# Interface mutations in a minibinder against a bacterial four-helix bundle protein

Target sequence: MSESIIGKKSFEFAICIVNFYKRFSSEKKEFILSRQILRSGTSIGANVREALNAQSKMDFIHKLSISQKECDETIYWLELLFATDYISKEEFENLRNQASEILKIIRSIIITTKNKTHNS

Starting binder sequence: EEEFSSSAEAEEYFEEAAELAAELAEETGNPEVVKYFKILAQEFSHFGHYFVENIRESGLSPKEYMKKQVQDFLKEFQ

The target was a bacterial four-helix bundle protein. The site combined its N-terminal Ser4, Ile5 and Ile6, a patch from Leu52 to Phe60, and a helix running through Glu101 to Thr113, with the loop beyond. The 78-residue binder met this surface with its second helix, from Glu32 to Glu57, and its third, from Lys68 to Phe77.

All structures and binding outcomes described here came from computation rather than measurement. Each mutant was compared with its parent sequence, the best design at that point.

## The edges of the site and the target's N-terminal segment

The first mutant carried leucine in place of both Glu32 and Glu57, and lysine in place of Phe77. Predicted binding was much weaker. Binder Glu32 had formed a salt bridge with target Lys104, against which Phe77 had rested, and Glu57 had hydrogen-bonded to target Asn115. The mutant could not be placed reliably, perhaps because Lys104 lost an acidic partner and gained a like-charged neighbour.

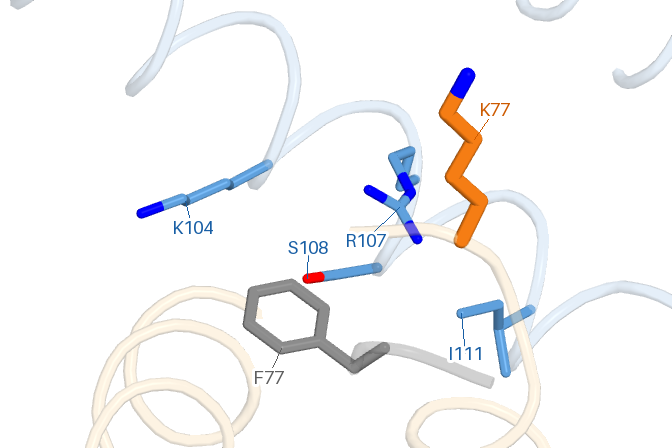
Lysine (orange) in place of binder Phe77 (gray), overlaid on the parent pose, with target Lys104, Arg107, Ser108 and Ile111 in blue. Throughout, dashed lines are the polar contacts of just the one model drawn; the discussion ignores those that don't recur across predictions.

With tyrosine in place of Phe73, predicted binding was far weaker. Both rings lay against target Ser108 and Ile111, and the mutant even added contacts from binder Ser45 to target Ser2 and from binder Gln69 to target Thr112. The contacts did not explain the loss, although burying a hydroxyl may have been costly.

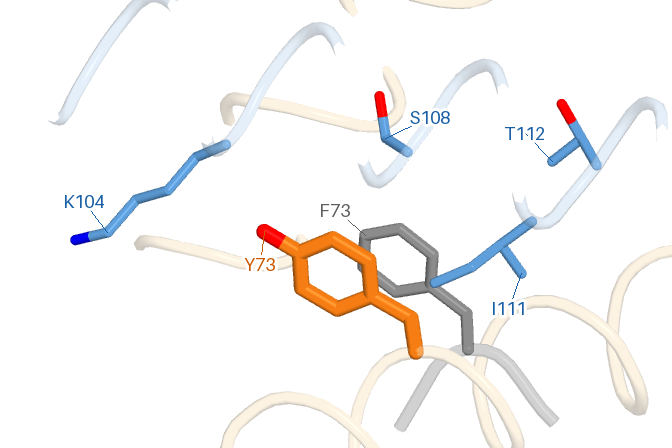
Tyrosine in place of binder Phe73, beside target Ser108, Ile111 and Thr112.

Aspartate in place of Glu43, isoleucine in place of Glu57 and asparagine in place of Leu60 together gave much weaker predicted binding. Binder Glu43 had hydrogen-bonded to target Ser4 and the backbone of Ile5 and Ile6, which a shorter acid might not reach. Isoleucine could not replace the side-chain bond to target Asn115, while binder Leu60, in a loop, had no persistent contact. No dependable complex emerged to separate these effects.

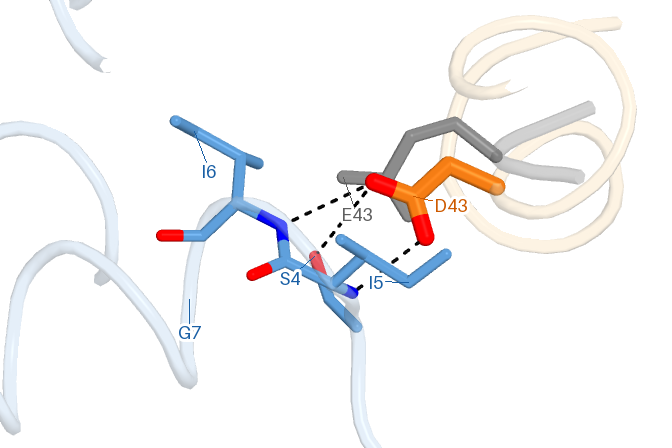
Aspartate in place of binder Glu43, with target Ser4, Ile5, Ile6 and Gly7.

Predicted binding was also far weaker with asparagine in place of Gln42 and histidine in place of Phe77. The original residues had leaned on target Ile5 and Lys104, respectively. Both replacements offered less nonpolar surface, a possible reason why the mutant's position on the target was uncertain.

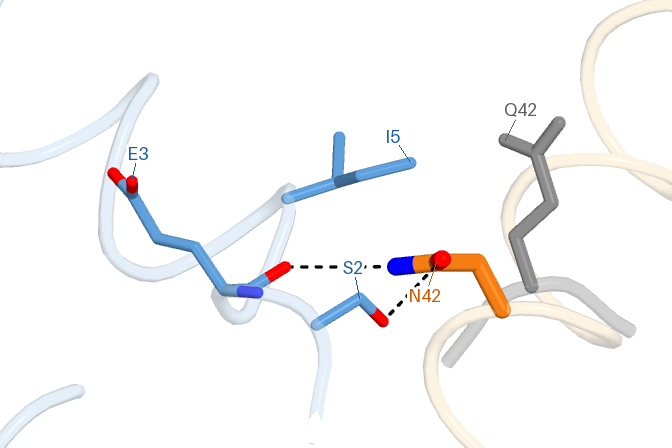
Asparagine in place of binder Gln42, near target Ser2, Glu3 and Ile5.

A mutant with aspartate in place of Glu43, alanine in place of Tyr50 and glutamate in place of Asp72 showed much weaker predicted binding. Binder Tyr50 had covered target Ser56, Lys57, Phe60 and Thr113, and Asp72 had paired with target Lys116. The model was too uncertain to show new contacts, but alanine probably left a gap, and both acids had changed in reach.

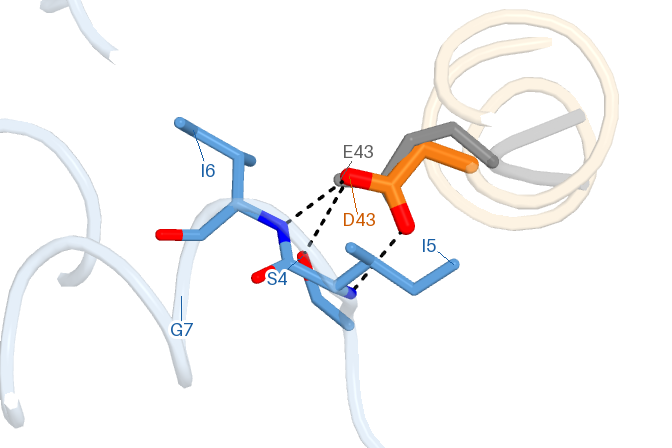
Target Ser4 through Gly7 around aspartate in place of binder Glu43.

## The nonpolar surface around target Phe60, Ile105 and Ile109

Arginine in place of Glu43, phenylalanine in place of Tyr50 and glutamate in place of Phe77 made predicted binding far weaker. These mutations reversed the charge facing the target's N-terminal backbone, removed the hydroxyl suited to bonding with the backbone of target Ser56, and took the ring away from target Lys104. No trustworthy arrangement was found, and any of them could have been responsible.

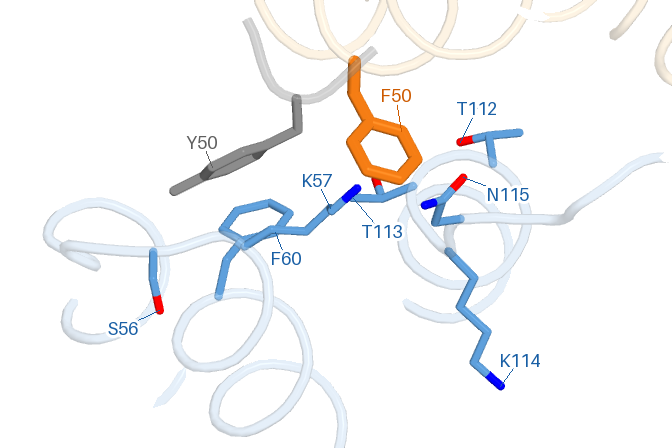
Phenylalanine in place of binder Tyr50, overlaid on the parent pose, with target Ser56, Lys57, Phe60 and Thr113.

The next mutant combined asparagine in place of Phe47, alanine in place of Asp72 and glutamine in place of Phe73; its predicted binding was much weaker. Binder Phe47 had sat against target Phe60 and Ile109, and Phe73 against target Ser108 and Ile111. The binding mode became unclear, plausibly because polar amides replaced nonpolar rings while the charge partner of target Lys116 disappeared.

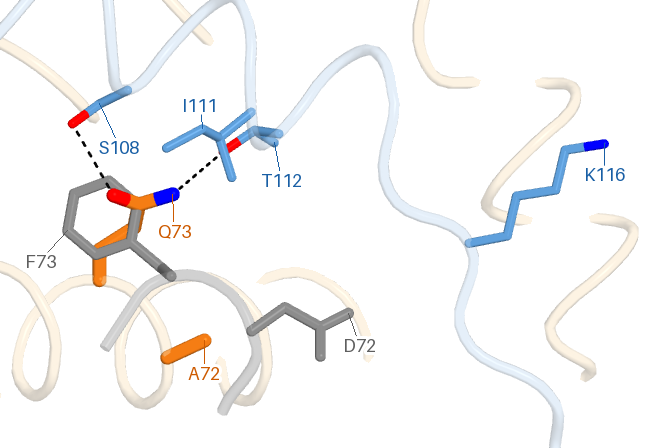
Glutamine in place of binder Phe73 and alanine in place of Asp72, with target Ser108, Ile111, Thr112 and Lys116.

Far weaker predicted binding followed from glutamate in place of Ile39 and aspartate in place of Glu76. Binder Ile39 had bridged target Ile5 and Ile105, a setting likely to disfavor a carboxylate. Glu76 had reached target Arg107, Ile111 and Lys116. The replacements' contacts could not be assigned with confidence.

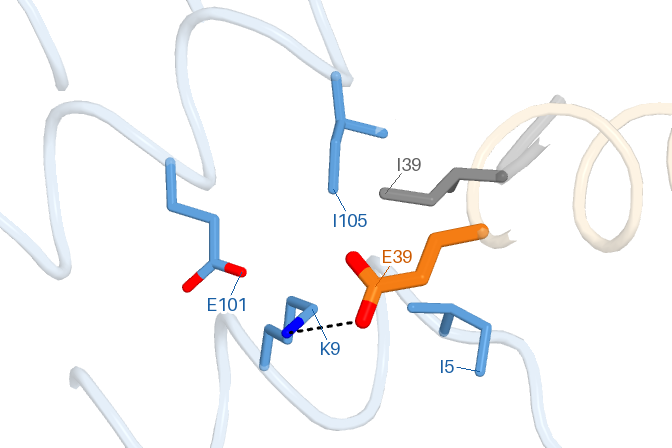
Glutamate in place of binder Ile39, among target Ile5, Lys9, Glu101 and Ile105.

## Along the target helix from Lys104 to Thr113

With tryptophan in place of Phe51, predicted binding was stronger. The phenylalanine had only grazed target Thr112. Tryptophan packed against that residue and formed hydrogen bonds to its backbone and to target Thr113. A larger ring bearing an NH donor probably suited this helix end, where backbone carbonyls tend to lack partners. This mutant became the parent sequence.

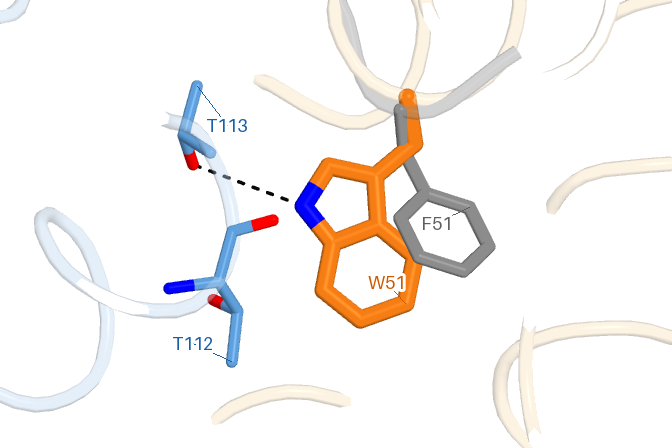
Tryptophan in place of binder Phe51, beside target Thr112 and Thr113.

Histidine in place of Asn54, together with aspartate in place of Glu76, left predicted binding much weaker. Binder Asn54 had hydrogen-bonded to target Lys57 and the backbone of Thr113, while Glu76 had touched target Ile111. No reliable complex was obtained; the ring may have missed the amide's geometry, or the shorter acid may have fallen out of reach.

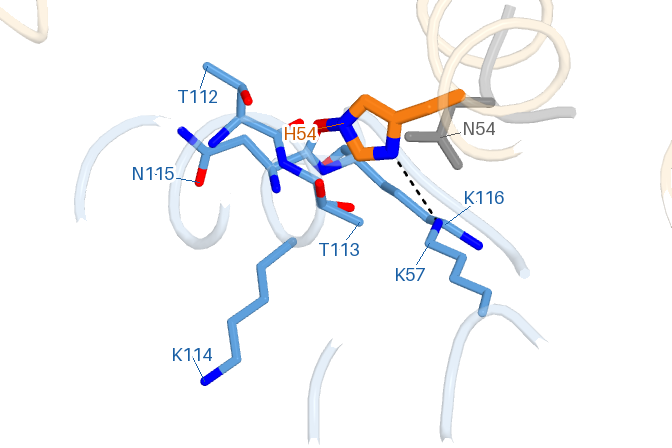
Histidine in place of binder Asn54, with target Lys57 and Thr112 through Lys116.

Asparagine in place of Tyr36 was enough to make predicted binding far weaker. The tyrosine had lain across target Lys104 and Ile105. Asparagine kept the Ile105 contact and bonded to target Ser108 but lost Lys104, and binder Trp51 lost its hydrogen bond to target Thr113. The new polar contact apparently did not compensate for the missing ring.

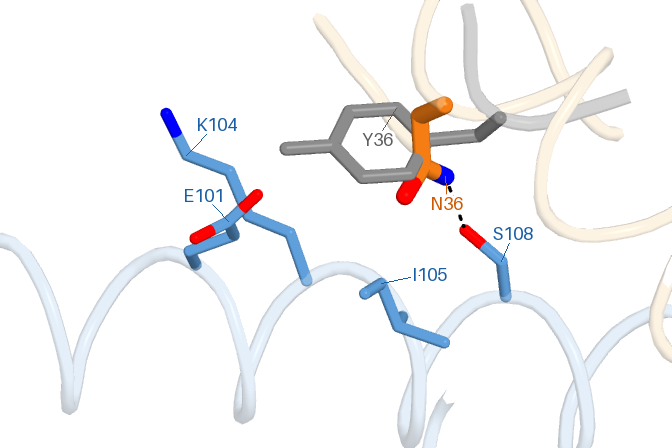
Asparagine in place of binder Tyr36, with target Glu101, Lys104, Ile105 and Ser108.

For tryptophan in place of Asn54 and asparagine in place of Asp72, predicted binding was much weaker. Binder Trp54 traded hydrogen bonds for packing against target Lys57, Phe60 and Thr113, while position 72 made only marginal contact before and after. Nearby, binder Phe47 lost target Ile109, and Tyr50 moved its backbone hydrogen bond from target Ser56 to Ala54, suggesting that the bulky ring displaced its neighbours.

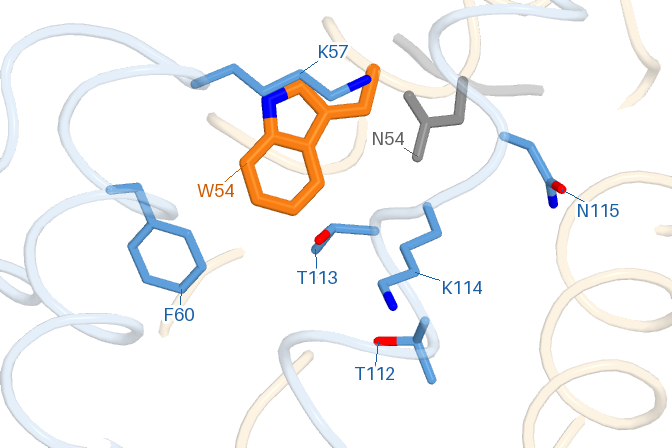
Tryptophan in place of binder Asn54, near target Lys57, Phe60 and Thr113.

Phenylalanine in place of Leu40 produced far weaker predicted binding. The leucine had nestled among target Ser108, Ile109 and Thr112, whereas the mutant had no well-defined placement. Since both side chains are hydrophobic, the likely difficulty was the ring's size or shape.

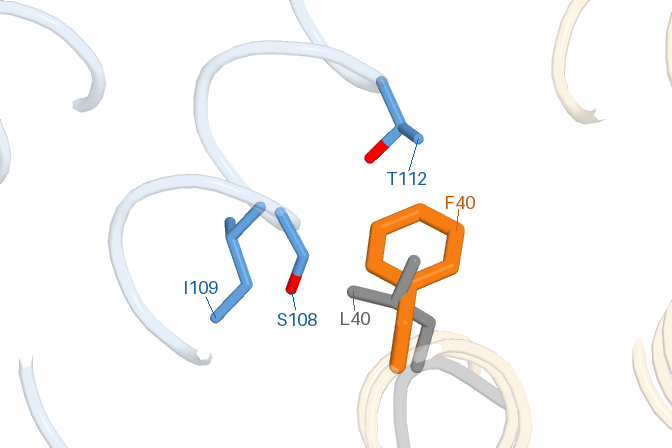
Phenylalanine in place of binder Leu40, facing target Ser108, Ile109 and Thr112.

## The two binder helices around target Thr112 and Leu52

A mutant carrying phenylalanine in place of Glu2, glutamate in place of Lys68 and leucine in place of Phe73 had stronger predicted binding. Binder Leu73 retained target Ser108 and Ile111 and added Thr112. Binder Tyr65 gained a hydrogen bond to that threonine's backbone, while Gln69 formed a hydrogen bond and Asp72 a salt bridge with target Lys116. Neither Phe2 nor Glu68 touched the target consistently. The smaller leucine may have let the third helix settle, and glutamate may have eased repulsion near Lys116, but this mutant did not separate the effects. All three mutations were carried forward.

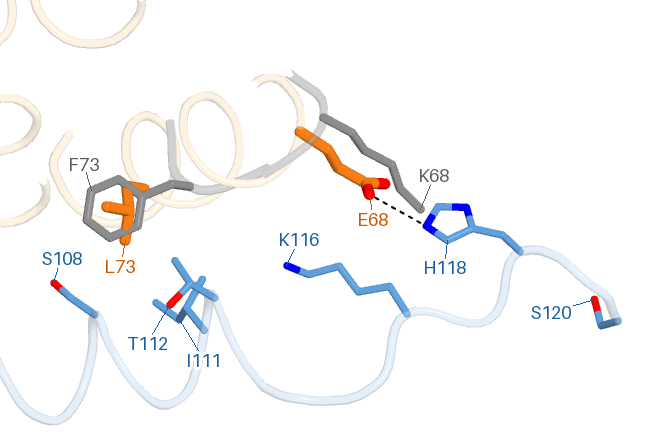
Leucine in place of binder Phe73 and glutamate in place of Lys68, with target Ser108, Ile111, Thr112 and Lys116.

Isoleucine in place of His46 and valine in place of Gln69 made predicted binding stronger again. Binder Ile46 kept target Leu52 but left Ser4, and Val69 kept target Thr112 but gave up the bond to Lys116. Elsewhere, binder Tyr36 and Asn54 gained hydrogen bonds to target Glu101 and the Lys114 backbone, respectively, while binder Ile39 lost target Ile5. Branched nonpolar side chains may have matched the leucine and threonine surfaces better. Both mutations entered the parent sequence.

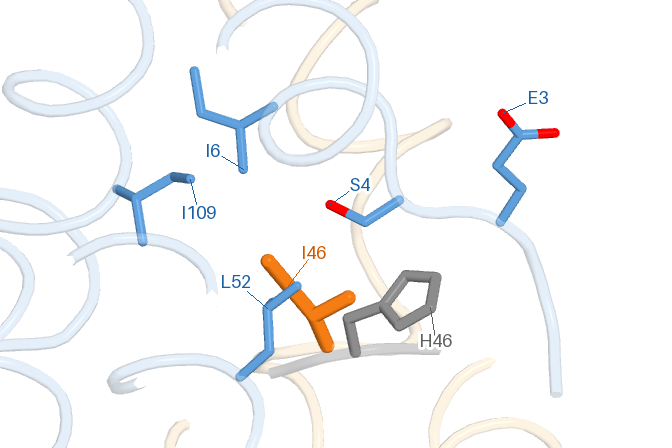
Isoleucine in place of binder His46, with target Ser4, Ile6, Leu52 and Ile109.

With tryptophan in place of Glu43 and serine in place of Trp51, predicted binding became much weaker. The parent residues had hydrogen-bonded to separate regions of the target, Ser4 to Ile6 and Thr112 to Thr113. Disturbing both anchors could explain why no credible complex was modelled.

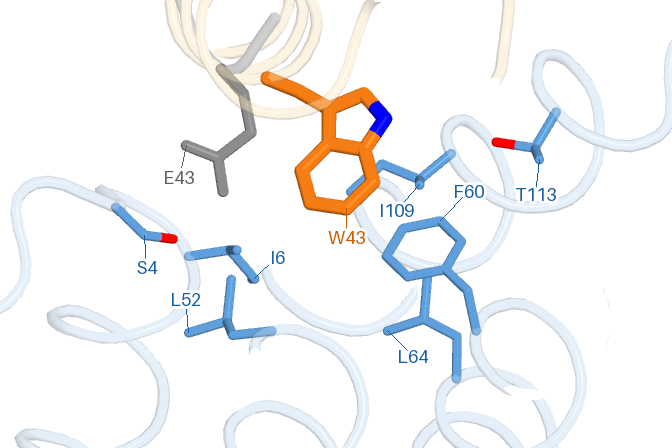
Tryptophan in place of binder Glu43, among target Ser4, Ile6, Leu52, Phe60 and Ile109.

The combination of glutamate in place of Leu40, methionine in place of Ile46 and alanine in place of Phe47 gave far weaker predicted binding. Binder Glu40 made new hydrogen bonds to target Ser108, Thr112 and the Ile109 backbone, and Met46 still met target Leu52. However, Ala47 no longer reached target Ile109, and binder Tyr36 and Trp51 lost bonds to target Glu101 and Thr112, respectively. Burying a charge and removing a ring may have outweighed the added bonds.

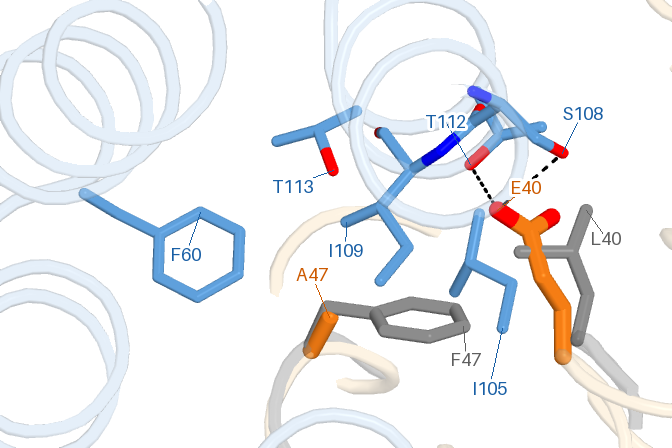
Glutamate in place of binder Leu40 and alanine in place of Phe47, with target Phe60, Ser108, Ile109 and Thr112.

Phenylalanine in place of Leu73 restored the starting residue, and predicted binding was much weaker. The ring touched target Ile111 as well as Ser108 and Thr112, but binder Asn54 and Tyr65 lost their bonds to the target backbone at Lys114 and Thr112. This reversal isolated the preference for leucine in this background and suggested that the larger ring kept other residues from seating closely.

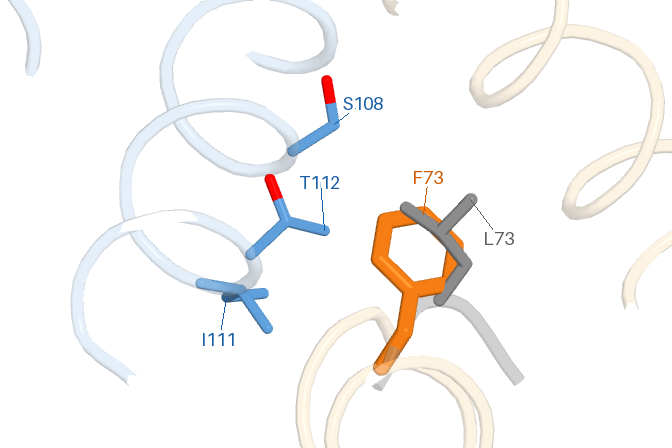
Phenylalanine in place of binder Leu73, beside target Ser108, Ile111 and Thr112.

## The interface as a whole

The best design had this sequence: EFEFSSSAEAEEYFEEAAELAAELAEETGNPEVVKYFKILAQEFSIFGHYWVENIRESGLSPKEYMKEVVQDLLKEFQ

It differed from the start by carrying Phe2, Ile46, Trp51, Glu68, Val69 and Leu73. Its predicted binding was far stronger than that of the starting binder, and its interface was modelled with confidence.

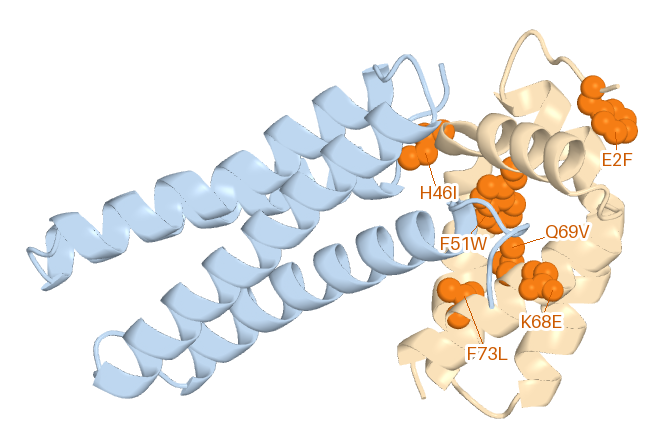
The final complex, with the target in pale blue, the binder in pale orange and the side chains that differ from the start as orange spheres.

The predictions favored a closely fitted nonpolar centre: binder Leu40 and Phe47 against target Ile109, an aromatic Tyr36 across target Lys104 and Ile105, and leucine rather than an aromatic ring at position 73, beside target Ser108 and Thr112. Binder Ile39, Ile46, Tyr50, Val69 and Phe77 extended the packing, although they, like Phe47, were only mutated in combination.

Around that centre, the models preferred side chains that could hydrogen-bond to exposed target backbone. Binder Trp51 at target Thr112 and Thr113 had the clearest support. Evidence from combined mutations also pointed to keeping Glu43 at the target's N-terminal segment and a compact Asn54 at the helix end. Complementary charges lined the rim, with binder Glu32, Glu57, Asp72 and Glu76 facing basic target residues and Lys35 facing target Glu101.

The predictions argued against aromatic bulk at binder positions 40 and 73, small or polar replacements for the central packing residues, and changes to the length or charge of Glu43. Added contacts were a poor trade when existing bonds to the target backbone were lost.